Engineer: The target is a protein from TACK group archaea containing the C-terminal nickel-binding domain of transcription factor NikR: MHNCILKVYLDDEKVLKSIFEALNPDNCILPDNMSISSFINGNCLIIIINCKERIGSLLNTIDELIASINVGIESIKISQQTYK

The starting design is a 72-residue minibinder: QIEIENEDEDALVRLSEDDDNGRRSARLTLRDNNNFRIVIEATTDDDDDYEEIVKWFQKTAEKYLKKIAAAQ

Folding the sequences together gives this model.
Amino acid sequence: MHNCILKVYLDDEKVLKSIFEALNPDNCILPDNMSISSFINGNCLIIIINCKERIGSLLNTIDELIASINVGIESIKISQQTYK
Amino acid sequence: QIEIENEDEDALVRLSEDDDNGRRSARLTLRDNNNFRIVIEATTDDDDDYEEIVKWFQKTAEKYLKKIAAAQ
């Protein structure tokens, strides 16, 4: 049994919310023994991963989440330079 | 009971470990000045899996430090 808690702290609530929506679990392919849930608490996006699979599956999922978070941050920074 | 800690709280990358009641956890903190901070805490009850987590965290920390150095 493996557990991971990933927390993303950002001062910008709009950026944080956009990342949260971009990480919608519907966009993830999950093994039967893995679950992901997420929510926002203040300026912190919290992602909880529970995995009964091999540790490699957990680490791959974390890697994908970090990559998605980085892409989301860069995309939103560009958008914030405009009126949107 | 192994704890690796950097006392420099302004560090852009921090890796620490905790072993409490047989629950082994590793925490990796990645920081970008005042823009954002990512904290990853992984917990397992298997010693082999734990070693893999720590190794992965160490590799990730090294990649992040190289990324920061290249950006400066």

Where do they meet?

Analyst: The binder's third strand pairs with a target strand through backbone hydrogen bonds to Asn3, Ile5, Lys7 and Tyr9. Alongside it, the binder's helix covers target Ile55, Leu59 and Ile62. These structures, like every gain, loss or lack of change discussed here, are computed rather than measured. Each mutant is built on and compared with the best design so far, the reference.

Engineer: Take Val39→Arg, Glu41→Gln and Ile53→Phe. In the binder's strand, Val39 touches target Tyr9 and Glu41 pairs with target Ile5. In its helix, Ile53 meets target Ile55.

Analyst: The predicted effect is negative. Phe53 adds target Leu58 and Leu59, but Arg39 loses Tyr9. Giving up a strand-favoring valine may cost more than the ring gains, though their effects aren't separated.

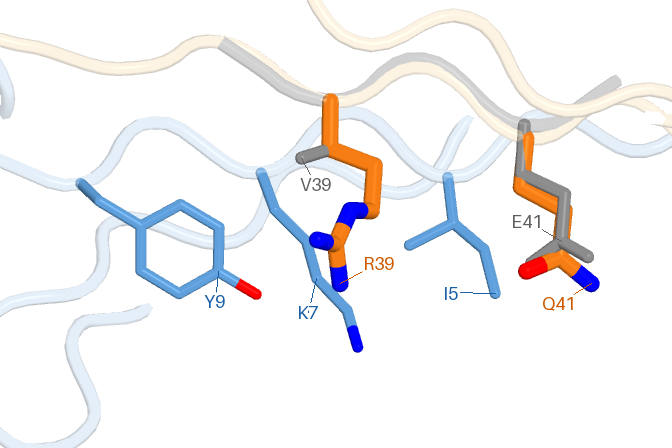
Val39→Arg and Glu41→Gln near target Ile5, Lys7 and Tyr9, with old side chains gray, new ones orange and target residues blue. Throughout, dashed lines are the polar contacts of just the one model drawn; the text follows the consensus of the predictions, so the two can differ.

Engineer: What about Asp32→Glu, Ala42→Lys and Asp45→Glu? Ala42, in the strand, grazes target Asn3 and Cys4. In the loops, Asp32 brushes target Lys77 and Asp45 has no lasting partner.

Analyst: They are predicted to diminish binding. Neither glutamate engages the target. Lys42 lies against target His2, Asn3, Cys4 and Leu58, but binder Thr43 loses its backbone bond to Asn3, suggesting that lysine disturbs the strand pairing.

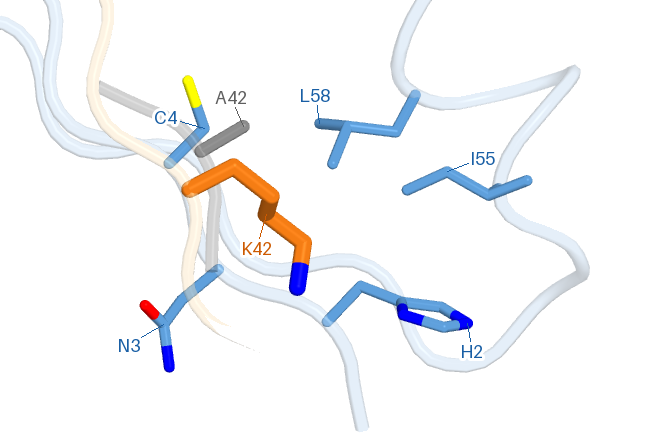
Ala42→Lys among target His2, Asn3, Cys4, Ile55 and Leu58.

Engineer: And Glu41→Val, Ala42→Ser and Asp49→Glu? The helix's Asp49 hydrogen-bonds to target His2 and touches target Ile55.

Analyst: The modelled interface deteriorates. Val41 stays paired, Ser42 makes only glancing contacts, and Glu49 keeps His2 but leaves Ile55. That loss may contribute, as may a polar serine near target Leu58.

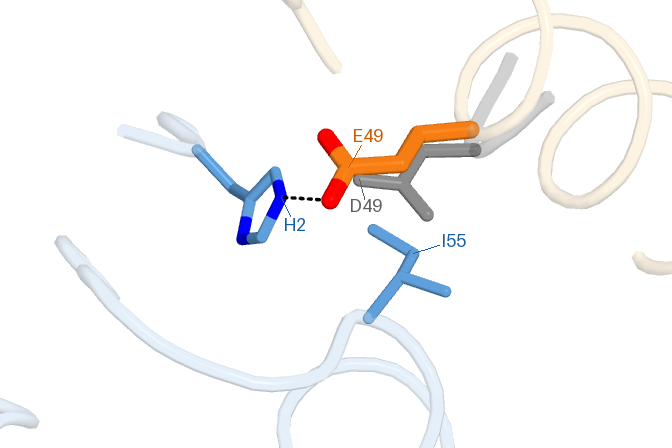
Asp49→Glu beside target His2 and Ile55.

Engineer: Consider Ile38→Met, Glu41→Gln and Thr43→Ser, all in the strand. Ile38 rests on target Leu6 and Val8, and Thr43 pairs with target Asn3.

Analyst: This mutant is predicted to be neutral. Met38 also reaches target Ile66 and Ile69, while binder Val39 loses target Tyr9, perhaps offsetting that. Gln41 and Ser43 keep their backbone bonds.

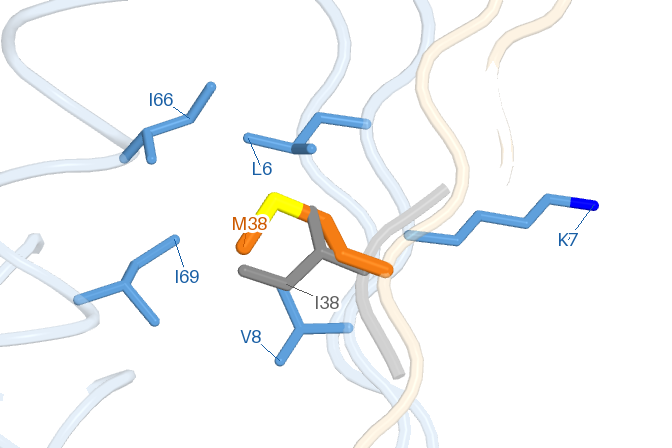
Ile38→Met with target Leu6, Lys7, Val8, Ile66 and Ile69.

Engineer: How do Glu41→Gln, Asp45→Arg and Glu52→Arg fare? Glu52, on the helix, lies across target Ile55 and Leu59.

Analyst: Expected affinity is about the same. Arg52 keeps only Ile55, and Arg45 finds no partner. Binder Phe36 gains target Val8 and Ile69 as binder Ile38 loses Val8, which looks like a reshuffling of contacts.

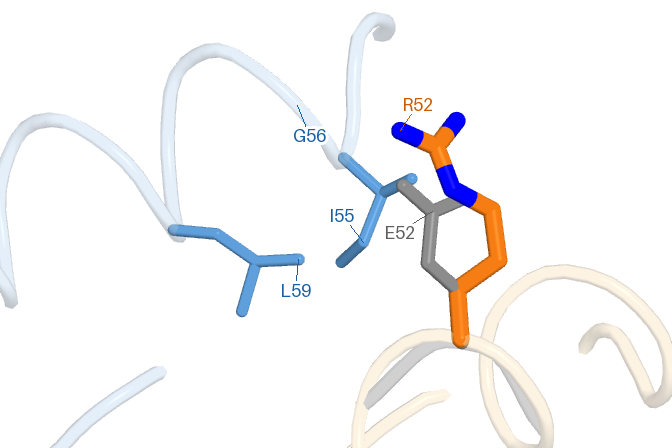
Glu52→Arg near target Ile55, Gly56 and Leu59.

Engineer: Suppose those two glutamates, by target Ile5 and Ile55, turn nonpolar: Glu41→Ala and Glu52→Phe.

Analyst: The predicted effect is negligible. Ala41 keeps the backbone bond, which needs no particular side chain. Phe52 touches the same residues as glutamate, so the ring seems to find nothing extra.

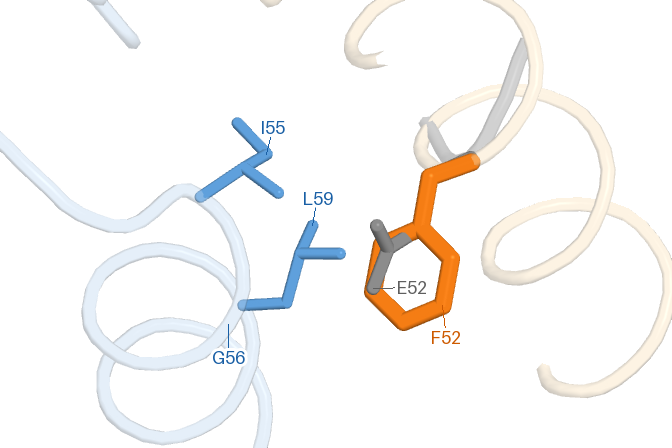
Glu52→Phe near target Ile55, Gly56 and Leu59.

Engineer: What of Phe36→Val with Glu52→Asp? Phe36 sits in the loop before the pairing strand, against target Leu10 and Ile73.

Analyst: The pair is predicted to be neutral. Val36 retains both partners, so a ring appears dispensable. Asp52 loses target Leu59, and binder Ile38 loses target Leu6, without evident net cost.

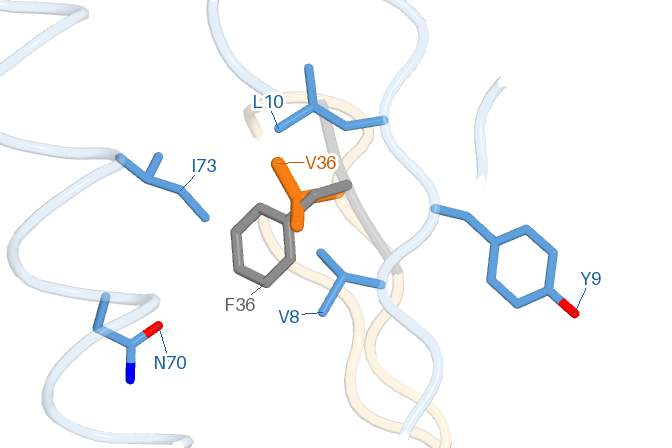
Phe36→Val with target Val8, Tyr9, Leu10, Asn70 and Ile73.

Engineer: And Asn35→Met with Glu52→Met? The loop's Asn35 skims target Tyr9, Leu10, Asp11 and Lys77.

Analyst: Predicted binding hardly moves, and the starting design remains the reference. Met35 settles against Lys77 while Met52 holds only target Ile55, possibly an even trade.

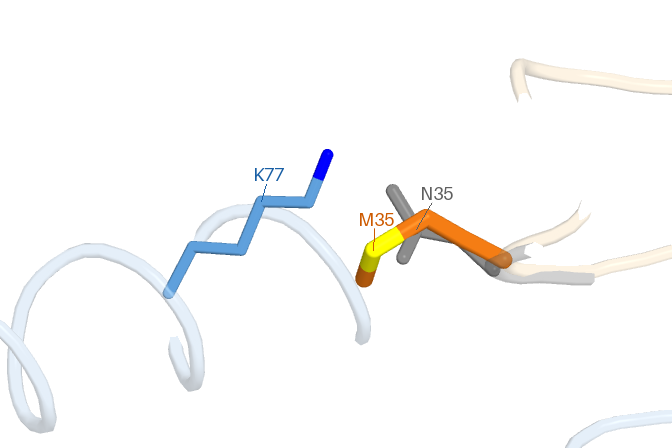
Asn35→Met beside target Lys77.

Engineer: What happens with Ile38→Met and Ala42→Ile? Ile38 contacts target Leu6 and Val8, and Ala42 only just reaches target Asn3 and Cys4.

Analyst: The modelled interface improves, and this becomes the reference. Met38 again adds target Ile66 and Ile69, and Ile42 fits against target Cys4 and Ile62. Binder Trp56 gains a hydrogen bond to target Asp63, though binder Val39 and Ile40 lose some packing. Since Met38 appeared in a neutral mutant, the hydrophobic, strand-favoring Ile42 is a plausible contributor, but it isn't tested alone.

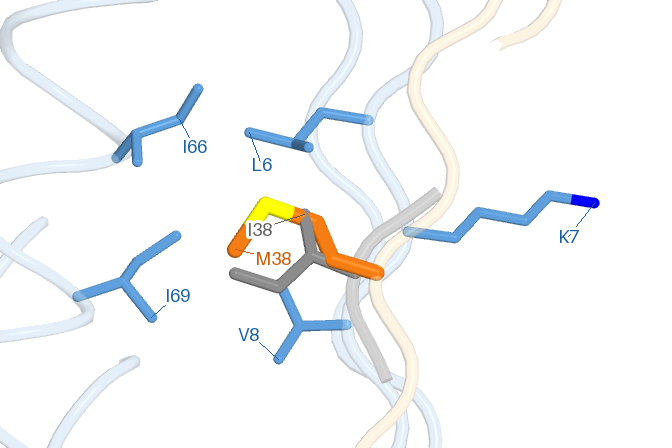
Ile38→Met amid target Leu6, Lys7, Val8, Ile66 and Ile69.

Engineer: Then Asn35→Gly and Glu52→Arg? In this reference, Asn35 hydrogen-bonds to target Asp11, and Glu52 touches only target Ile55.

Analyst: They are expected to enhance affinity, and both carry forward. Gly35 gives up the hydrogen bond and Arg52 still touches Ile55, so the contacts don't explain it. Glycine might relax the loop, or arginine might ease repulsion within this acidic binder, although it was also part of a neutral mutant.

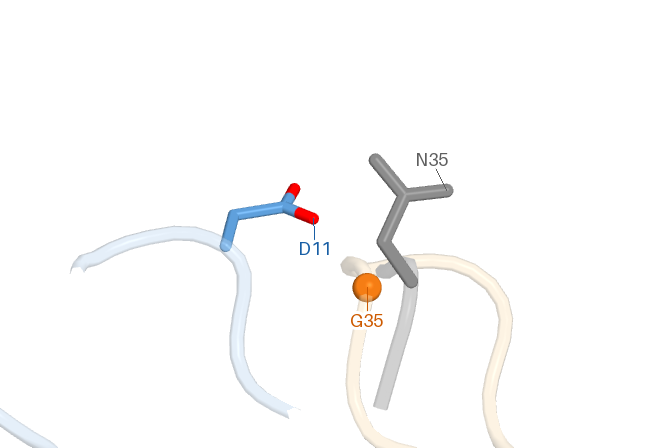
Asn35→Gly beside target Asp11.

Engineer: How about Phe36→Tyr and Arg37→Glu? Phe36 still meets target Leu10 and Ile73, while Arg37 both pairs with and leans on target Tyr9.

Analyst: That is predicted to be deleterious. All those contacts persist, leaving the cause unclear. A hydroxyl may suit the nonpolar patch poorly, or the added negative charge may be unfavorable.

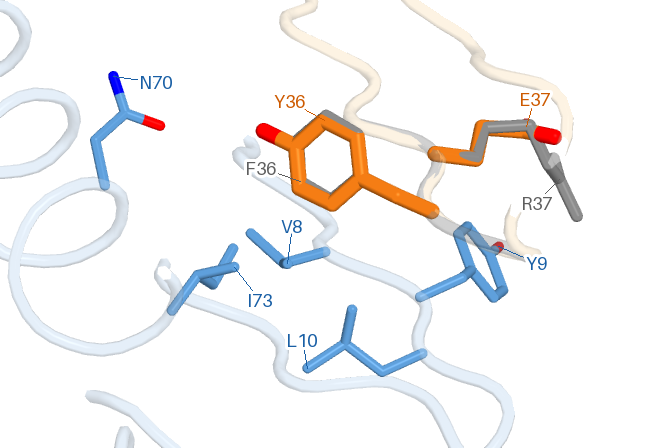
Phe36→Tyr and Arg37→Glu with target Val8, Tyr9, Leu10, Asn70 and Ile73.

Engineer: Take Glu41→Tyr and Asp45→Asn. Glu41 has its backbone bond to target Ile5, and Asp45 now brushes target Met1.

Analyst: The modelled interface is about as good as before. Tyr41 lays its ring on Ile5, and Asn45 stays marginal. Extra packing there apparently adds little.

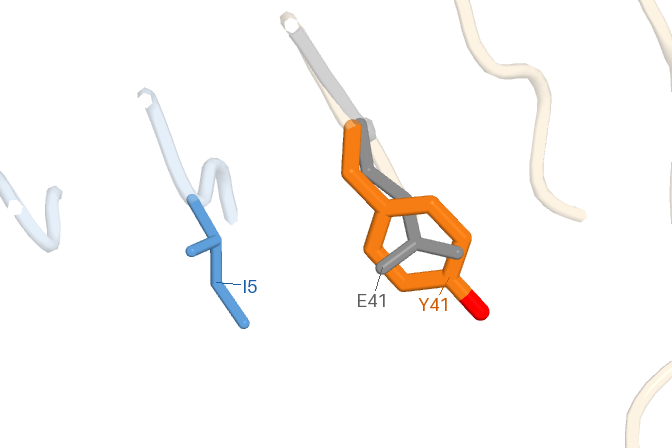
Glu41→Tyr beside target Ile5.

Engineer: And Arg37→Met, Asp49→Met and Lys63→Arg? Their target partners are Tyr9 for Arg37, His2 and Ile55 for Asp49 and, faintly, Asp63 for the helix's Lys63.

Analyst: No real change in affinity is expected. Met37 preserves the Tyr9 contacts, suggesting that a long side chain serves without a charge. Met49 loses the hydrogen bond to His2, while Arg63 forms a salt bridge with target Asp63.

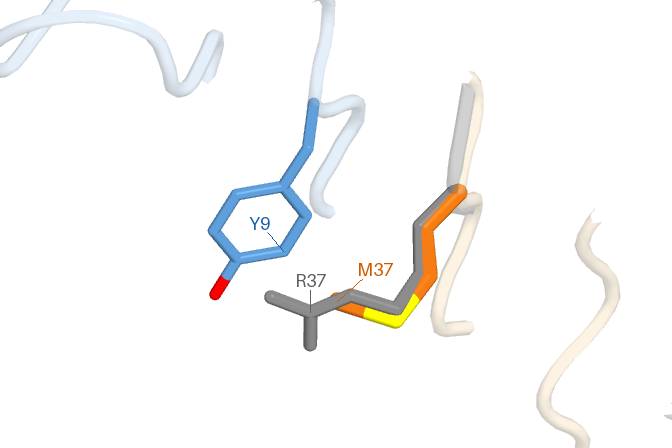
Arg37→Met beside target Tyr9.

Engineer: What comes of Gln1→Asn, Val39→Ile and Asp49→Ala? Gln1 has no stable contact, Val39 now only pairs with target Lys7, and Asp49 holds target His2 and Ile55.

Analyst: The predicted effect is positive, and all three enter the reference. Ile39 recovers target Tyr9, while Ala49 keeps only Ile55 and Asn1 stays unengaged. Binder Asp45 gains a hydrogen bond to the backbone of target Met1, and binder Lys67 loses one to target Asn70. Isoleucine's longer reach and alanine's liking for helices could both help.

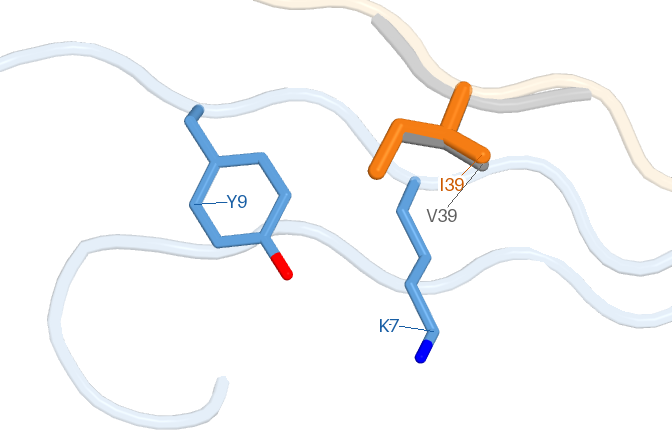
Val39→Ile near target Lys7 and Tyr9.

Engineer: Consider Asp45→Arg and Ile53→Val. Asp45 has that bond to target Met1, and Ile53 rests on target Ile55.

Analyst: Together they are predicted to boost binding, so the reference takes both. Arg45 has no persistent contact and Val53 keeps Ile55, so no new contact accounts for it. Less crowding of negative charge in the binder's aspartate-rich loop is one possibility.

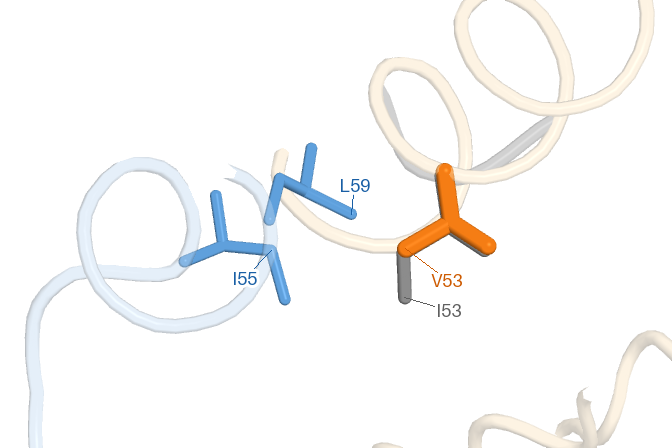
Ile53→Val near target Ile55 and Leu59.

Engineer: What about Ala49→Asp and Arg52→Glu, restoring the starting residues? Both positions currently touch target Ile55.

Analyst: This is expected to reduce affinity sharply. Both keep Ile55, and binder Asp49 and Arg45 touch target His2, but binder Thr44 loses its hydrogen bond and packing with His2. Binder Ile40 also loses target Ile62. Two more acids near the aspartate-rich loop may unsettle this end of the interface, though their shares are unknown.

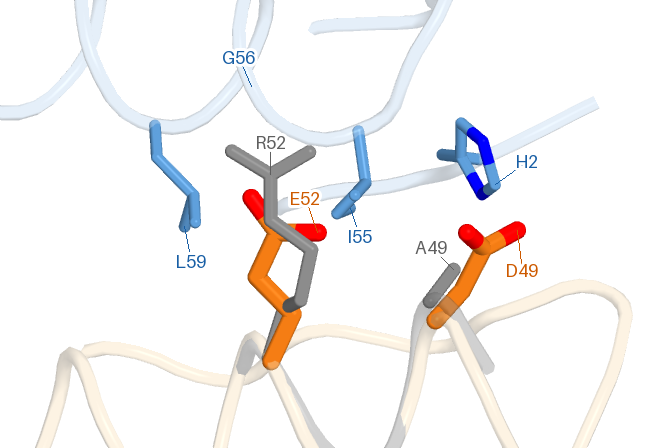
Arg52→Glu and Ala49→Asp with target His2, Ile55, Gly56 and Leu59.

Engineer: And Ile39→Thr with Lys67→Ser? Ile39 pairs with target Lys7 and touches target Tyr9, and the helix's Lys67 grazes target Asn70.

Analyst: They are predicted to be neutral and aren't kept. Ser67 leaves the target, and Thr39 stays paired but loses Tyr9. Branching near the backbone, shared by valine, isoleucine and threonine, may matter more than that contact.

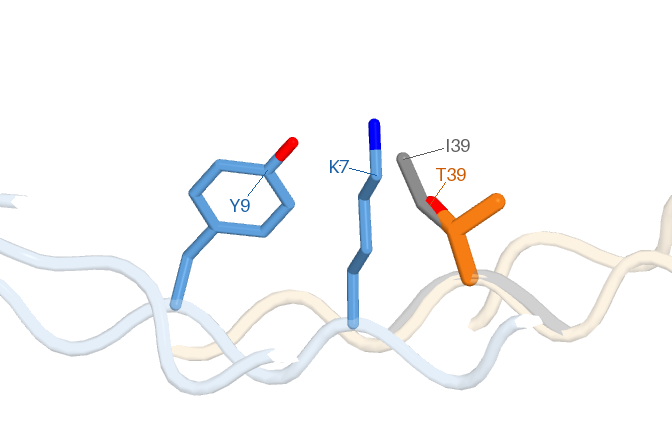
Ile39→Thr near target Lys7 and Tyr9.

Engineer: How do Arg37→Gln and Met38→His compare? Arg37 lies on target Tyr9, and Met38 spans target Leu6, Val8, Ile66 and Ile69.

Analyst: The modelled interface deteriorates. Gln37 keeps Tyr9, but His38 retains only Val8, and binder Trp56 loses its hydrogen bond to target Asp63. A rigid, polar ring probably fits this hydrophobic pocket poorly.

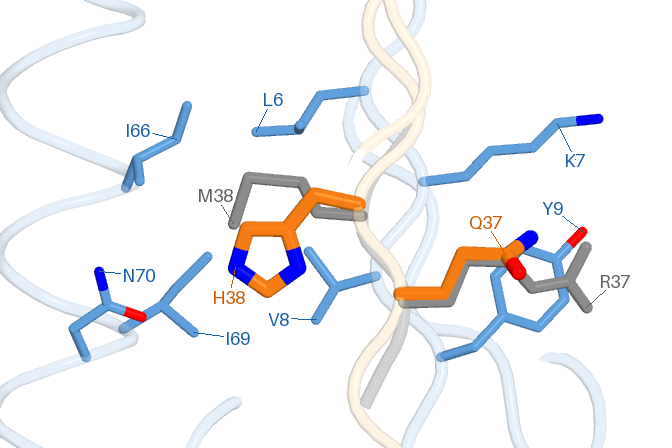
Met38→His and Arg37→Gln with target Leu6, Val8, Tyr9, Ile66 and Ile69.

Engineer: Which design comes out best overall?

Analyst: The current reference, predicted to bind far better than the start, with a confidently modelled interface. Its substitutions are Gln1→Asn, Asn35→Gly, Ile38→Met, Val39→Ile, Ala42→Ile, Asp45→Arg, Asp49→Ala, Glu52→Arg and Ile53→Val, giving: NIEIENEDEDALVRLSEDDDNGRRSARLTLRDNNGFRMIIEITTRDDDAYERVVKWFQKTAEKYLKKIAAAQ

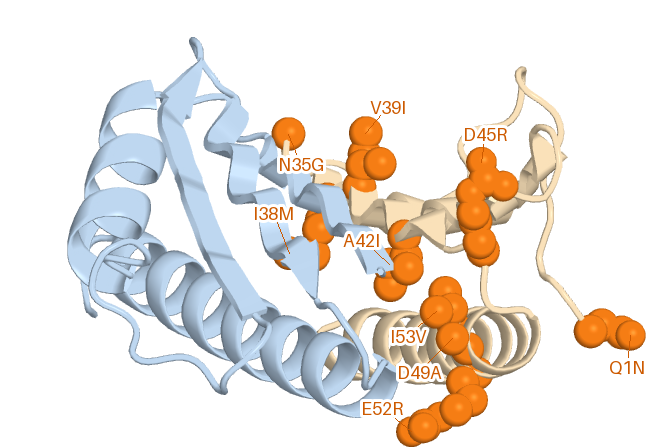
The final complex, with the target pale blue, the binder pale orange and side chains that differ from the start as orange spheres.

Engineer: So what does this target want from a binder?

Analyst: The predictions favor a strand paired to the target's through the backbone at binder positions 37, 39, 41 and 43, with Thr44 hydrogen-bonded to target His2. Position 41 tolerates varied side chains, while 39 seems to prefer a branched one. In between, the favored residues are hydrophobic: Met38 reaching target Ile66 and Ile69, and Ile40 and Ile42 against target Ile62. A nonpolar residue at 36 covers target Leu10 and Ile73.

On the binder's helix, they favor Ala49, Arg52 and Val53 around target Ile55. Trp56, never varied, covers target Leu59, Ile62 and Asp63.

They disfavor mutants with histidine at 38, arginine at 39, lysine or serine at 42, tyrosine at 36 with glutamate at 37 and, most strongly, acids restored at both 49 and 52. Every substitution comes with others, so each single-position preference remains an inference.